The target is an SCP2 domain-containing protein from a Candidatus Melainabacteria bacterium, possibly one domain of the full protein, and the binder is a nanobody.

Target sequence: MPYFTNTDELYTVMDRLWTYIKSEEEICGKLLGSKLVVRFKYKDPDGVITIDGSDGQELRFHFGDCEIQPDVEMTMKSDVAHNFWLGKEPPAVALLQGRIVSKGPVHKALALLPVIKPTFKIYPSIYEENSSKSA

Starting nanobody: QVQLVESGGGLVQAGGSLRLSCAASGSSYGIPPRGWYRQAPGKQRDFLAVIAESGAPYYADSVKGRFTISRDNAKNTAYLQMNSLKVEDTAVYYCAARDSDSGGRVYWGQGTQVTVSS

Folding the sequences together gives this model.
Amino acid sequence: MPYFTNTDELYTVMDRLWTYIKSEEEICGKLLGSKLVVRFKYKDPDGVITIDGSDGQELRFHFGDCEIQPDVEMTMKSDVAHNFWLGKEPPAVALLQGRIVSKGPVHKALALLPVIKPTFKIYPSIYEENSSKSA
Amino acid sequence: QVQLVESGGGLVQAGGSLRLSCAASGSSYGIPPRGWYRQAPGKQRDFLAVIAESGAPYYADSVKGRFTISRDNAKNTAYLQMNSLKVEDTAVYYCAARDSDSGGRVYWGQGTQVTVSS
């Protein structure tokens, strides 16, 4: 059962998510400290999101193709990303089992998991805000 | 190219313990997650546990509480401590890793036999 019906819905949810993360000074500051550029390549629906913390000053994110070179690139079905943000998809399992395919030093991105974990509690409300069309 | 070498398998009586080791060599980018699987005759290969570089473990429900995965990053080695072994734990045990420098290819060890006798 797909959690996102199309790329526009995927981008809407992810935009709200990363805007929230950017507004959280403690989380955003630690992500900026990494100075990483991370690209997420989603499938079913397709989408590309690039998270750019490279200047250590402002967290920027781009939807769709862009020319910024990522340090780490991760490819996964959009449902896998959804389950990750729900806290239901352990990244080590997903990487081992091939549900997430990575290029680059993925361990640097994984080191940020403790920073990201508090966001898991907020994600259901971010998603439900967009997908509460039933009834 | 990554090579994985398992050791520590053997014959053990039910209720006993074994510790498996998985030494890795040839990685060029870091210390990827390390996992353990097993395959009993006539069955599919089953996931047991995985440990991240950080040492954070995750277990399949079937072995939770009985098996413990750990790693020593200095030795590039992962371990599976198996306690309270049962006859149904009899299988070939495989170590696995995925190396992003090799295009995300899964590497398997050659396996180590664990036989639990009643």

Residues are numbered sequentially along each chain, not by an antibody scheme. All structures and outcomes here are computed predictions, plausible but untested by experiment.

The nanobody sits on a largely hydrophobic helix of the target. Pro33 in CDR1 rests on target Ala92, framework Tyr37 on target Leu96, and Val50 in CDR2 on target Ala92, Val93 and Leu96. Also in CDR2, Tyr58 covers target Pro90 and Val93, while Glu53 lies against target His107. From CDR3, Arg98 hydrogen-bonds to the backbone of target Leu95 and Leu96, and Ser100 meets target Ser102 and Gly104. Each round mutates the reference, meaning the best design so far.

Round 1, Pro33Asn, is predicted to bind more weakly than the starting design. Proline packs against target Ala92, whereas the asparagine variant has no reliable pose. A polar amide is probably a poor partner for that methyl side chain.

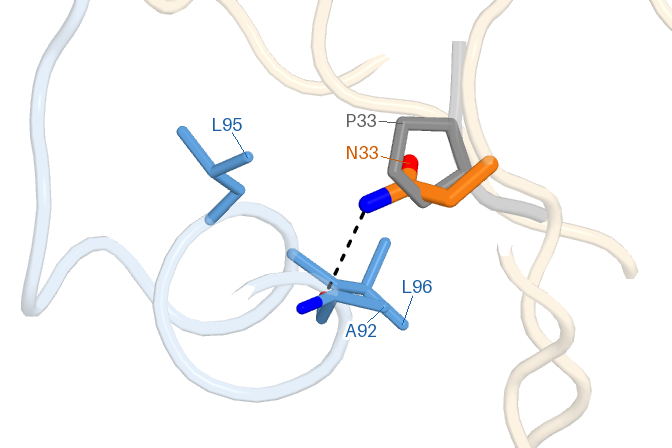
Pro33Asn beside target Ala92, Leu95 and Leu96, with the old side chain gray, the new one orange and target residues blue. The close-ups each come from a single predicted structure, whose polar contacts are dashed; a bond that most other predictions lack is treated as absent in the text.

In round 2, Ser54Asp scores below the reference. This CDR2 serine has no stable contact with the target, and the variant cannot be placed with confidence, so the contacts leave the loss unexplained.

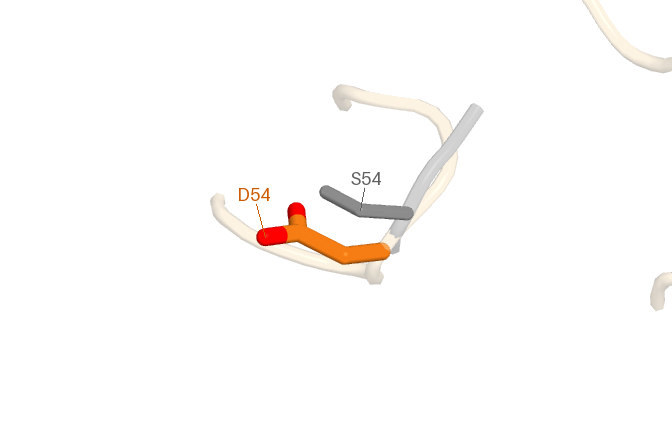
Ser54Asp, with no target residue near enough to draw.

Ala97Arg, in round 3, is expected to hurt. The CDR3 alanine only grazes target Leu96, and with arginine the docking becomes uncertain. A long, charged side chain may be hard to accommodate beside a leucine.

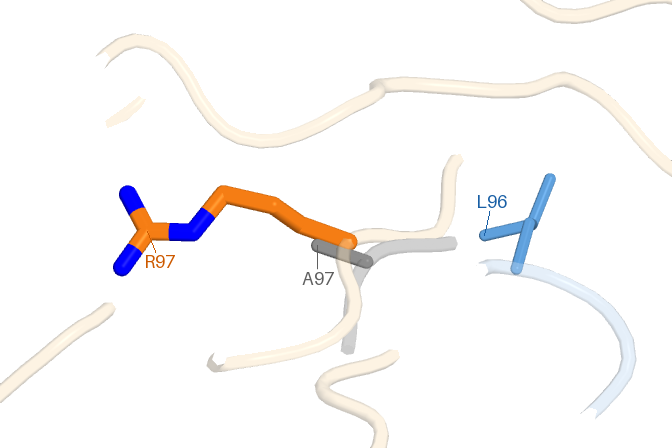
Ala97Arg next to target Leu96.

Round 4 tries Arg98Trp, which is predicted to impair binding severely. Arginine packs on target Leu96 while donating hydrogen bonds to the helix backbone. The tryptophan variant finds no dependable pose, perhaps because a rigid ring with a single donor cannot do both jobs.

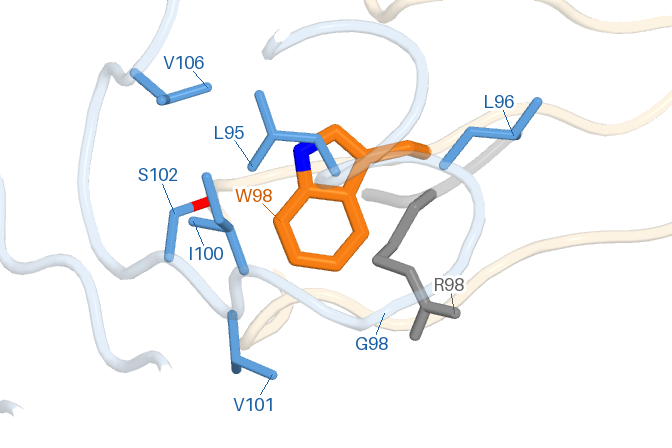
Arg98Trp laid onto the earlier pose, with target Leu95, Leu96, Gly98 and Ser102 among its neighbors.

With Arg98Thr, round 5 underperforms in silico. No pose is well supported. Threonine can hydrogen-bond, but it is probably too short to reach the target backbone as arginine does.

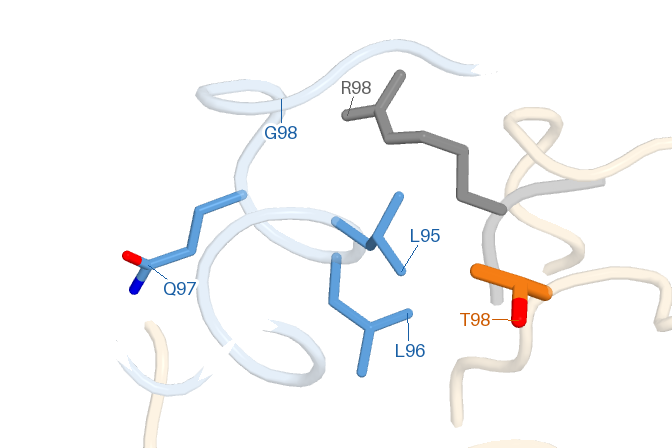
Arg98Thr with target Leu95, Leu96, Gln97 and Gly98.

Pro33Met is predicted to weaken binding in round 6. The contact with target Ala92 gives way to an uncertain placement. Methionine is nonpolar like proline, so size or flexibility may matter here as well as polarity.

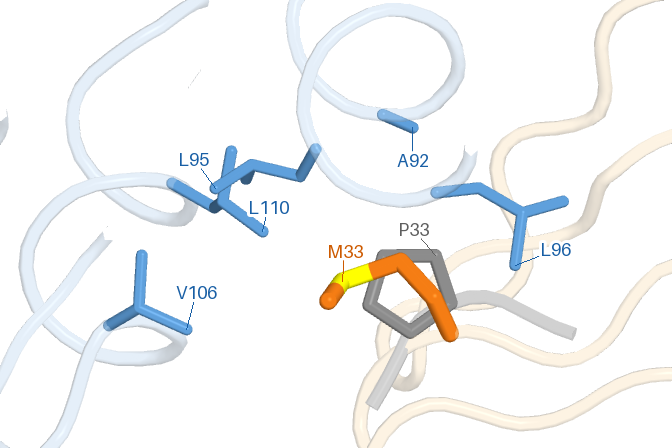
Pro33Met among target Ala92, Leu95, Leu96, Val106 and Leu110.

In round 7, Ala97Gly scores below the reference. The variant is not confidently docked, and alanine's faint contact with target Leu96 explains little. Since both larger and smaller residues fare worse, the methyl group may help shape the base of CDR3.

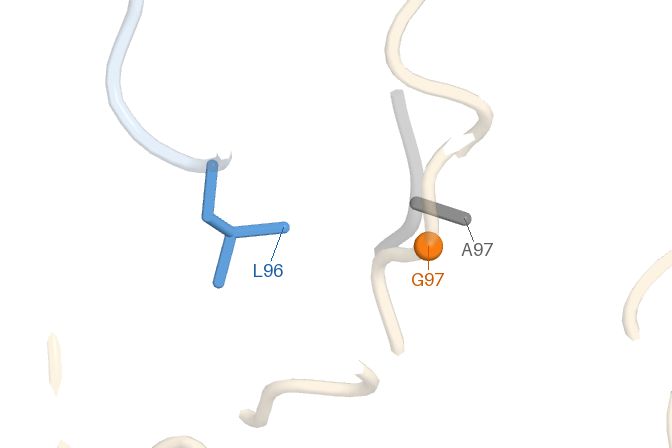
Ala97Gly next to target Leu96.

Round 8, Tyr58Leu, is predicted to bind far more weakly. Tyrosine spans target Pro90 and Val93, and with leucine the pose is unresolved. A branched aliphatic group presumably cannot replace the ring's broad, flat face.

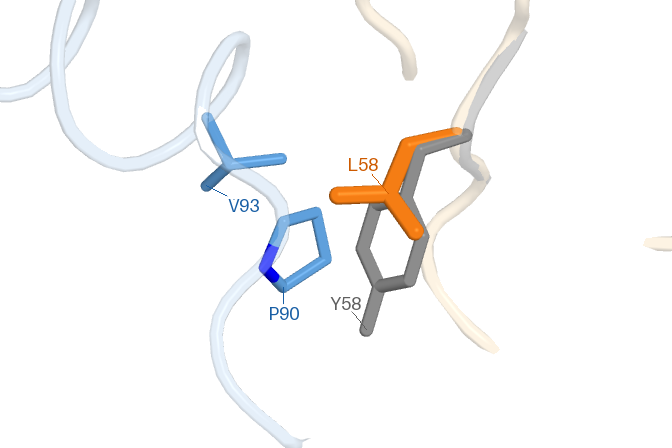
Tyr58Leu laid onto the earlier pose, beside target Pro90 and Val93.

Gly35Leu, in round 9, underperforms badly in silico. This CDR1 glycine just brushes target Leu96, and the variant yields no trustworthy complex. The absence of a side chain may be what leaves room for the target's leucine.

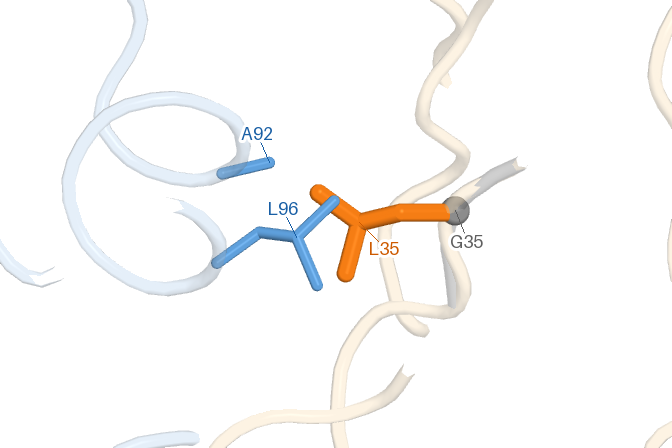
Gly35Leu laid onto the earlier pose, near target Ala92 and Leu96.

Round 10, Ala96Pro, is predicted to improve binding and becomes the reference. Both residues make only glancing contact with target Leu96, so the contacts do not explain the gain. Proline restricts the backbone and might steady the start of CDR3.

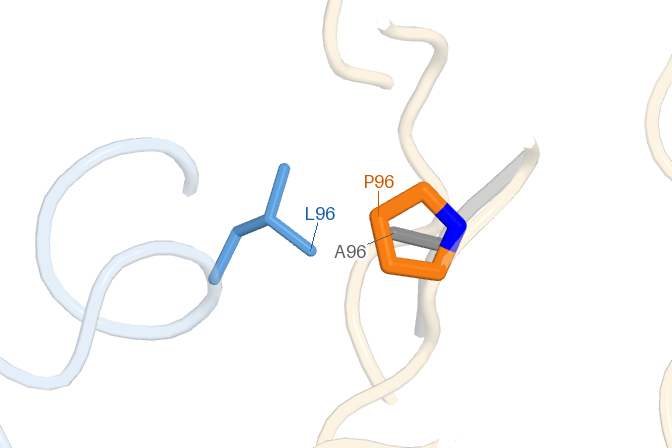
Ala96Pro next to target Leu96.

In round 11, Tyr58Met scores far below the new reference. Tyrosine's packing on target Pro90 and Val93 is replaced by no clear binding mode. As with leucine, hydrophobicity alone seems insufficient without the ring.

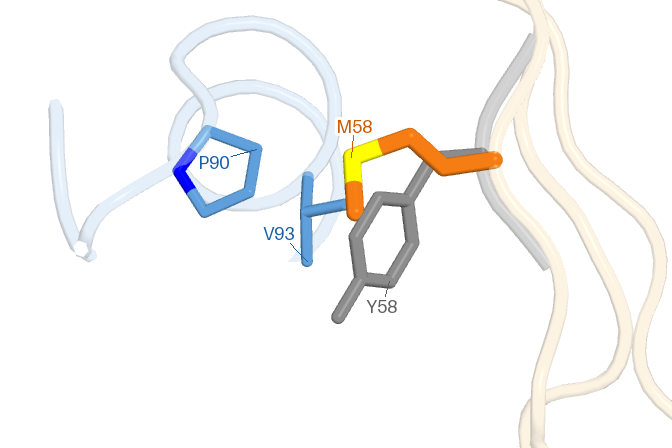
Tyr58Met beside target Pro90 and Val93.

Glu53Ile is expected to hurt considerably in round 12. Glutamate lies against target His107, while the isoleucine variant has no credible pose. A flexible acid may suit the polar imidazole better than a branched hydrocarbon, although the modelled contact is only packing.

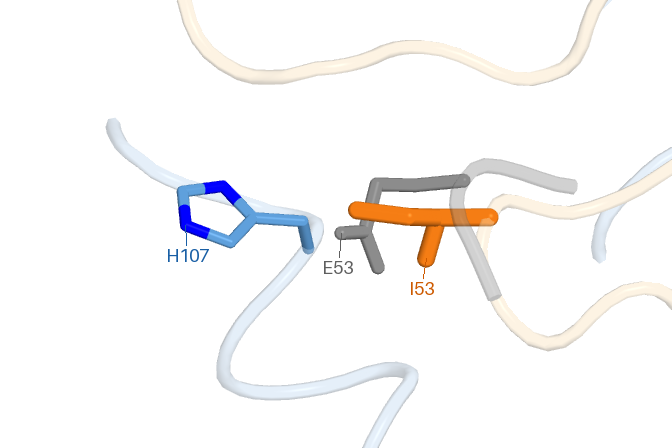
Glu53Ile beside target His107.

Round 13 brings Arg98Tyr, predicted to bind much more weakly. In the current reference, arginine hydrogen-bonds to the backbone of target Leu95, Leu96 and Gln97 and packs on target Leu96, Gln97 and Gly98. Tyrosine leaves the pose in doubt, and its lone hydroxyl is unlikely to supply that network.

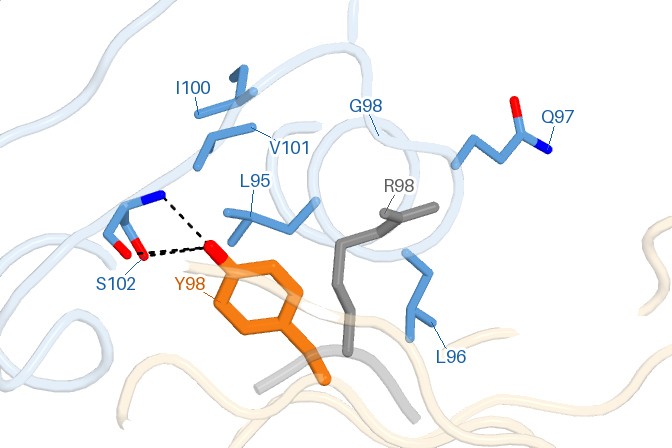
Arg98Tyr with target residues including Leu95, Leu96, Gln97 and Gly98.

In round 14, Pro33Val outperforms the reference in silico and is carried forward with Pro96. Proline here touches target Ala92 and Leu95, and valine keeps both while adding target Leu96. Elsewhere, the binder's Pro32 gains packing on target Val106, and its Ser100 regains a hydrogen bond to the backbone of target Gly104. Together with the asparagine and methionine results, this suggests a site for a compact, nonpolar side chain.

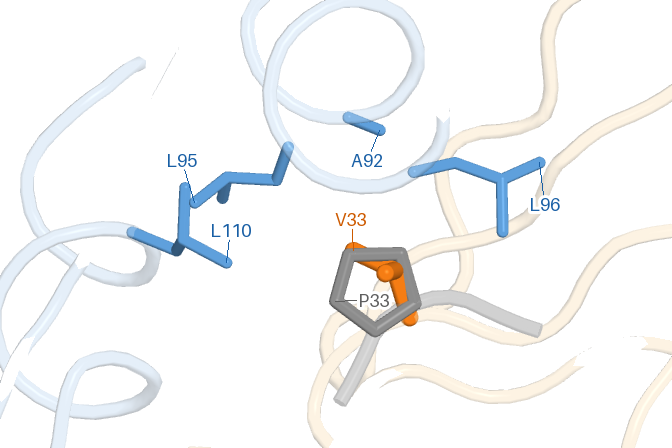
Pro33Val among target Ala92, Leu95, Leu96 and Leu110.

Pro32Leu, in round 15, is predicted to impair binding. Leucine still packs on target Val106, but the binder's Ser100 loses its bond to target Gly104. Framework Phe47 shifts from target Leu96 to Val93, and Tyr37 gains a hydrogen bond to target Gln97. Proline may hold CDR1 in a shape that seats the whole binder better.

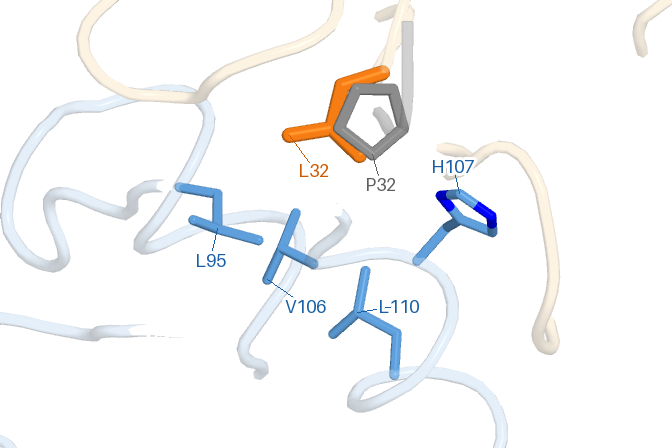
Pro32Leu with target Leu95, Val106, His107 and Leu110.

Round 16, Arg98Lys, scores below the reference. Arginine bonds to the backbone of target Leu96 and packs on target Leu96 and Gly98, whereas lysine bonds to target Ser102 instead. The binder's Tyr37 and Phe47 stop packing on target Leu96, and its Val33 leaves target Leu95. New contacts from Pro32, Tyr37 and Phe47 to target His107, Gln97 and Val93, respectively, apparently do not compensate. Lysine keeps the charge, so the guanidinium's shape and multiple donors seem to be what counts.

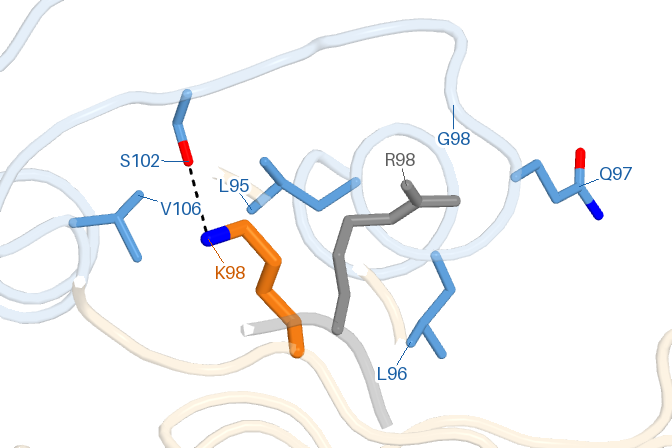
Arg98Lys with target residues including Leu96, Gly98 and Ser102.

In round 17, Pro96Trp is predicted to bind far more weakly. Proline makes marginal contact with target Leu96, and the tryptophan variant cannot be reliably positioned. A spot that accepts alanine and proline probably lacks room for an indole.

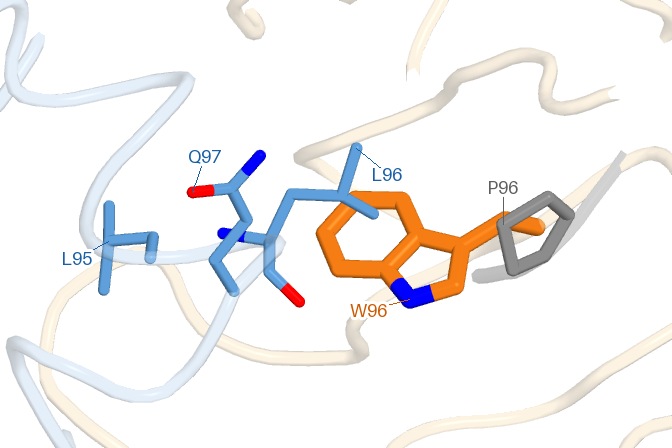
Pro96Trp laid onto the earlier pose, near target Leu95, Leu96 and Gln97.

Gly103Thr, in round 18, is predicted to bind much more tightly and becomes the reference. Like glycine, this CDR3 threonine hardly reaches target Val101. The difference appears at the binder's Ser100, which gains packing on target Ser102, a hydrogen bond to the backbone of target Lys103, and a backbone-to-backbone bond with target Gly104. Threonine may restrain the loop in a shape that fits the target's strand.

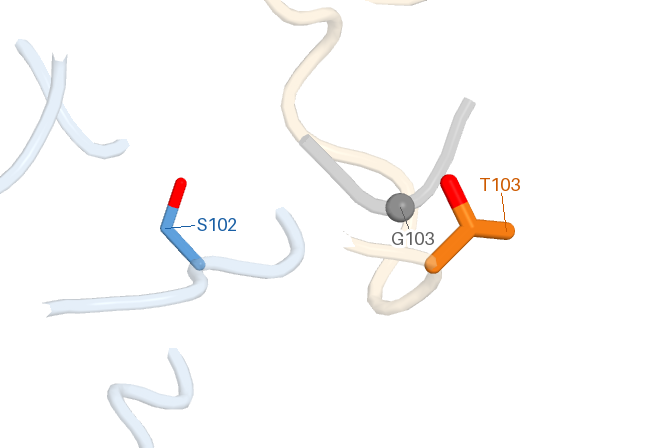
Gly103Thr near target Ser102.

The best design overall is Pro33Val + Ala96Pro + Gly103Thr, which scores far above the start and has a confidently predicted interface.

Final nanobody: QVQLVESGGGLVQAGGSLRLSCAASGSSYGIPVRGWYRQAPGKQRDFLAVIAESGAPYYADSVKGRFTISRDNAKNTAYLQMNSLKVEDTAVYYCPARDSDSTGRVYWGQGTQVTVSS

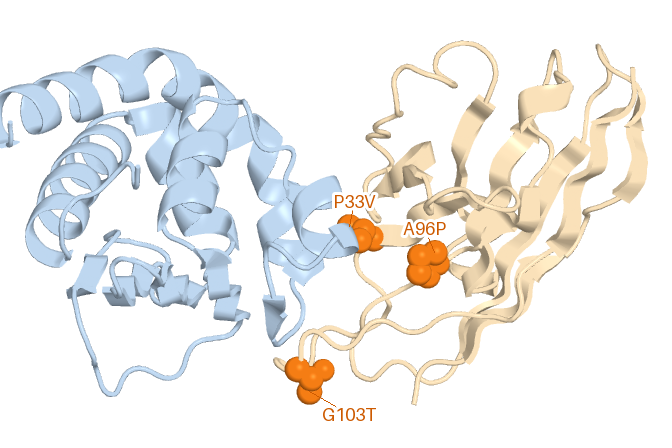
The final complex, with the target pale blue, the binder pale orange and the mutated side chains as orange spheres.

The predictions favor a binder that covers the target's Ala92, Val93, Leu95 and Leu96 with well-fitted hydrophobic groups, here Val33, Tyr37, Phe47 and Val50. Binder position 33 does best with a compact nonpolar residue and 58 with tyrosine, over target Pro90 and Val93. Position 98 calls for arginine to bond to the backbone at the helix end. Pro32 suits target Val106, and Glu53 suits target His107.

The other anchor is the target's strand and loop from Ser102 to Pro105. The binder's Ser100, Asp101 and Ser102 form backbone hydrogen bonds along it, and Tyr29 packs on target Gly104 and Pro105. The predictions also favor Pro96, Ala97 and Thr103 in CDR3, which scarcely touch the target and may act through loop shape. They argue against bulk at binder positions 35, 96 and 97, polar or long side chains at 33, aspartate at 54, and any of the tested replacements for Pro32, Glu53, Tyr58 and Arg98.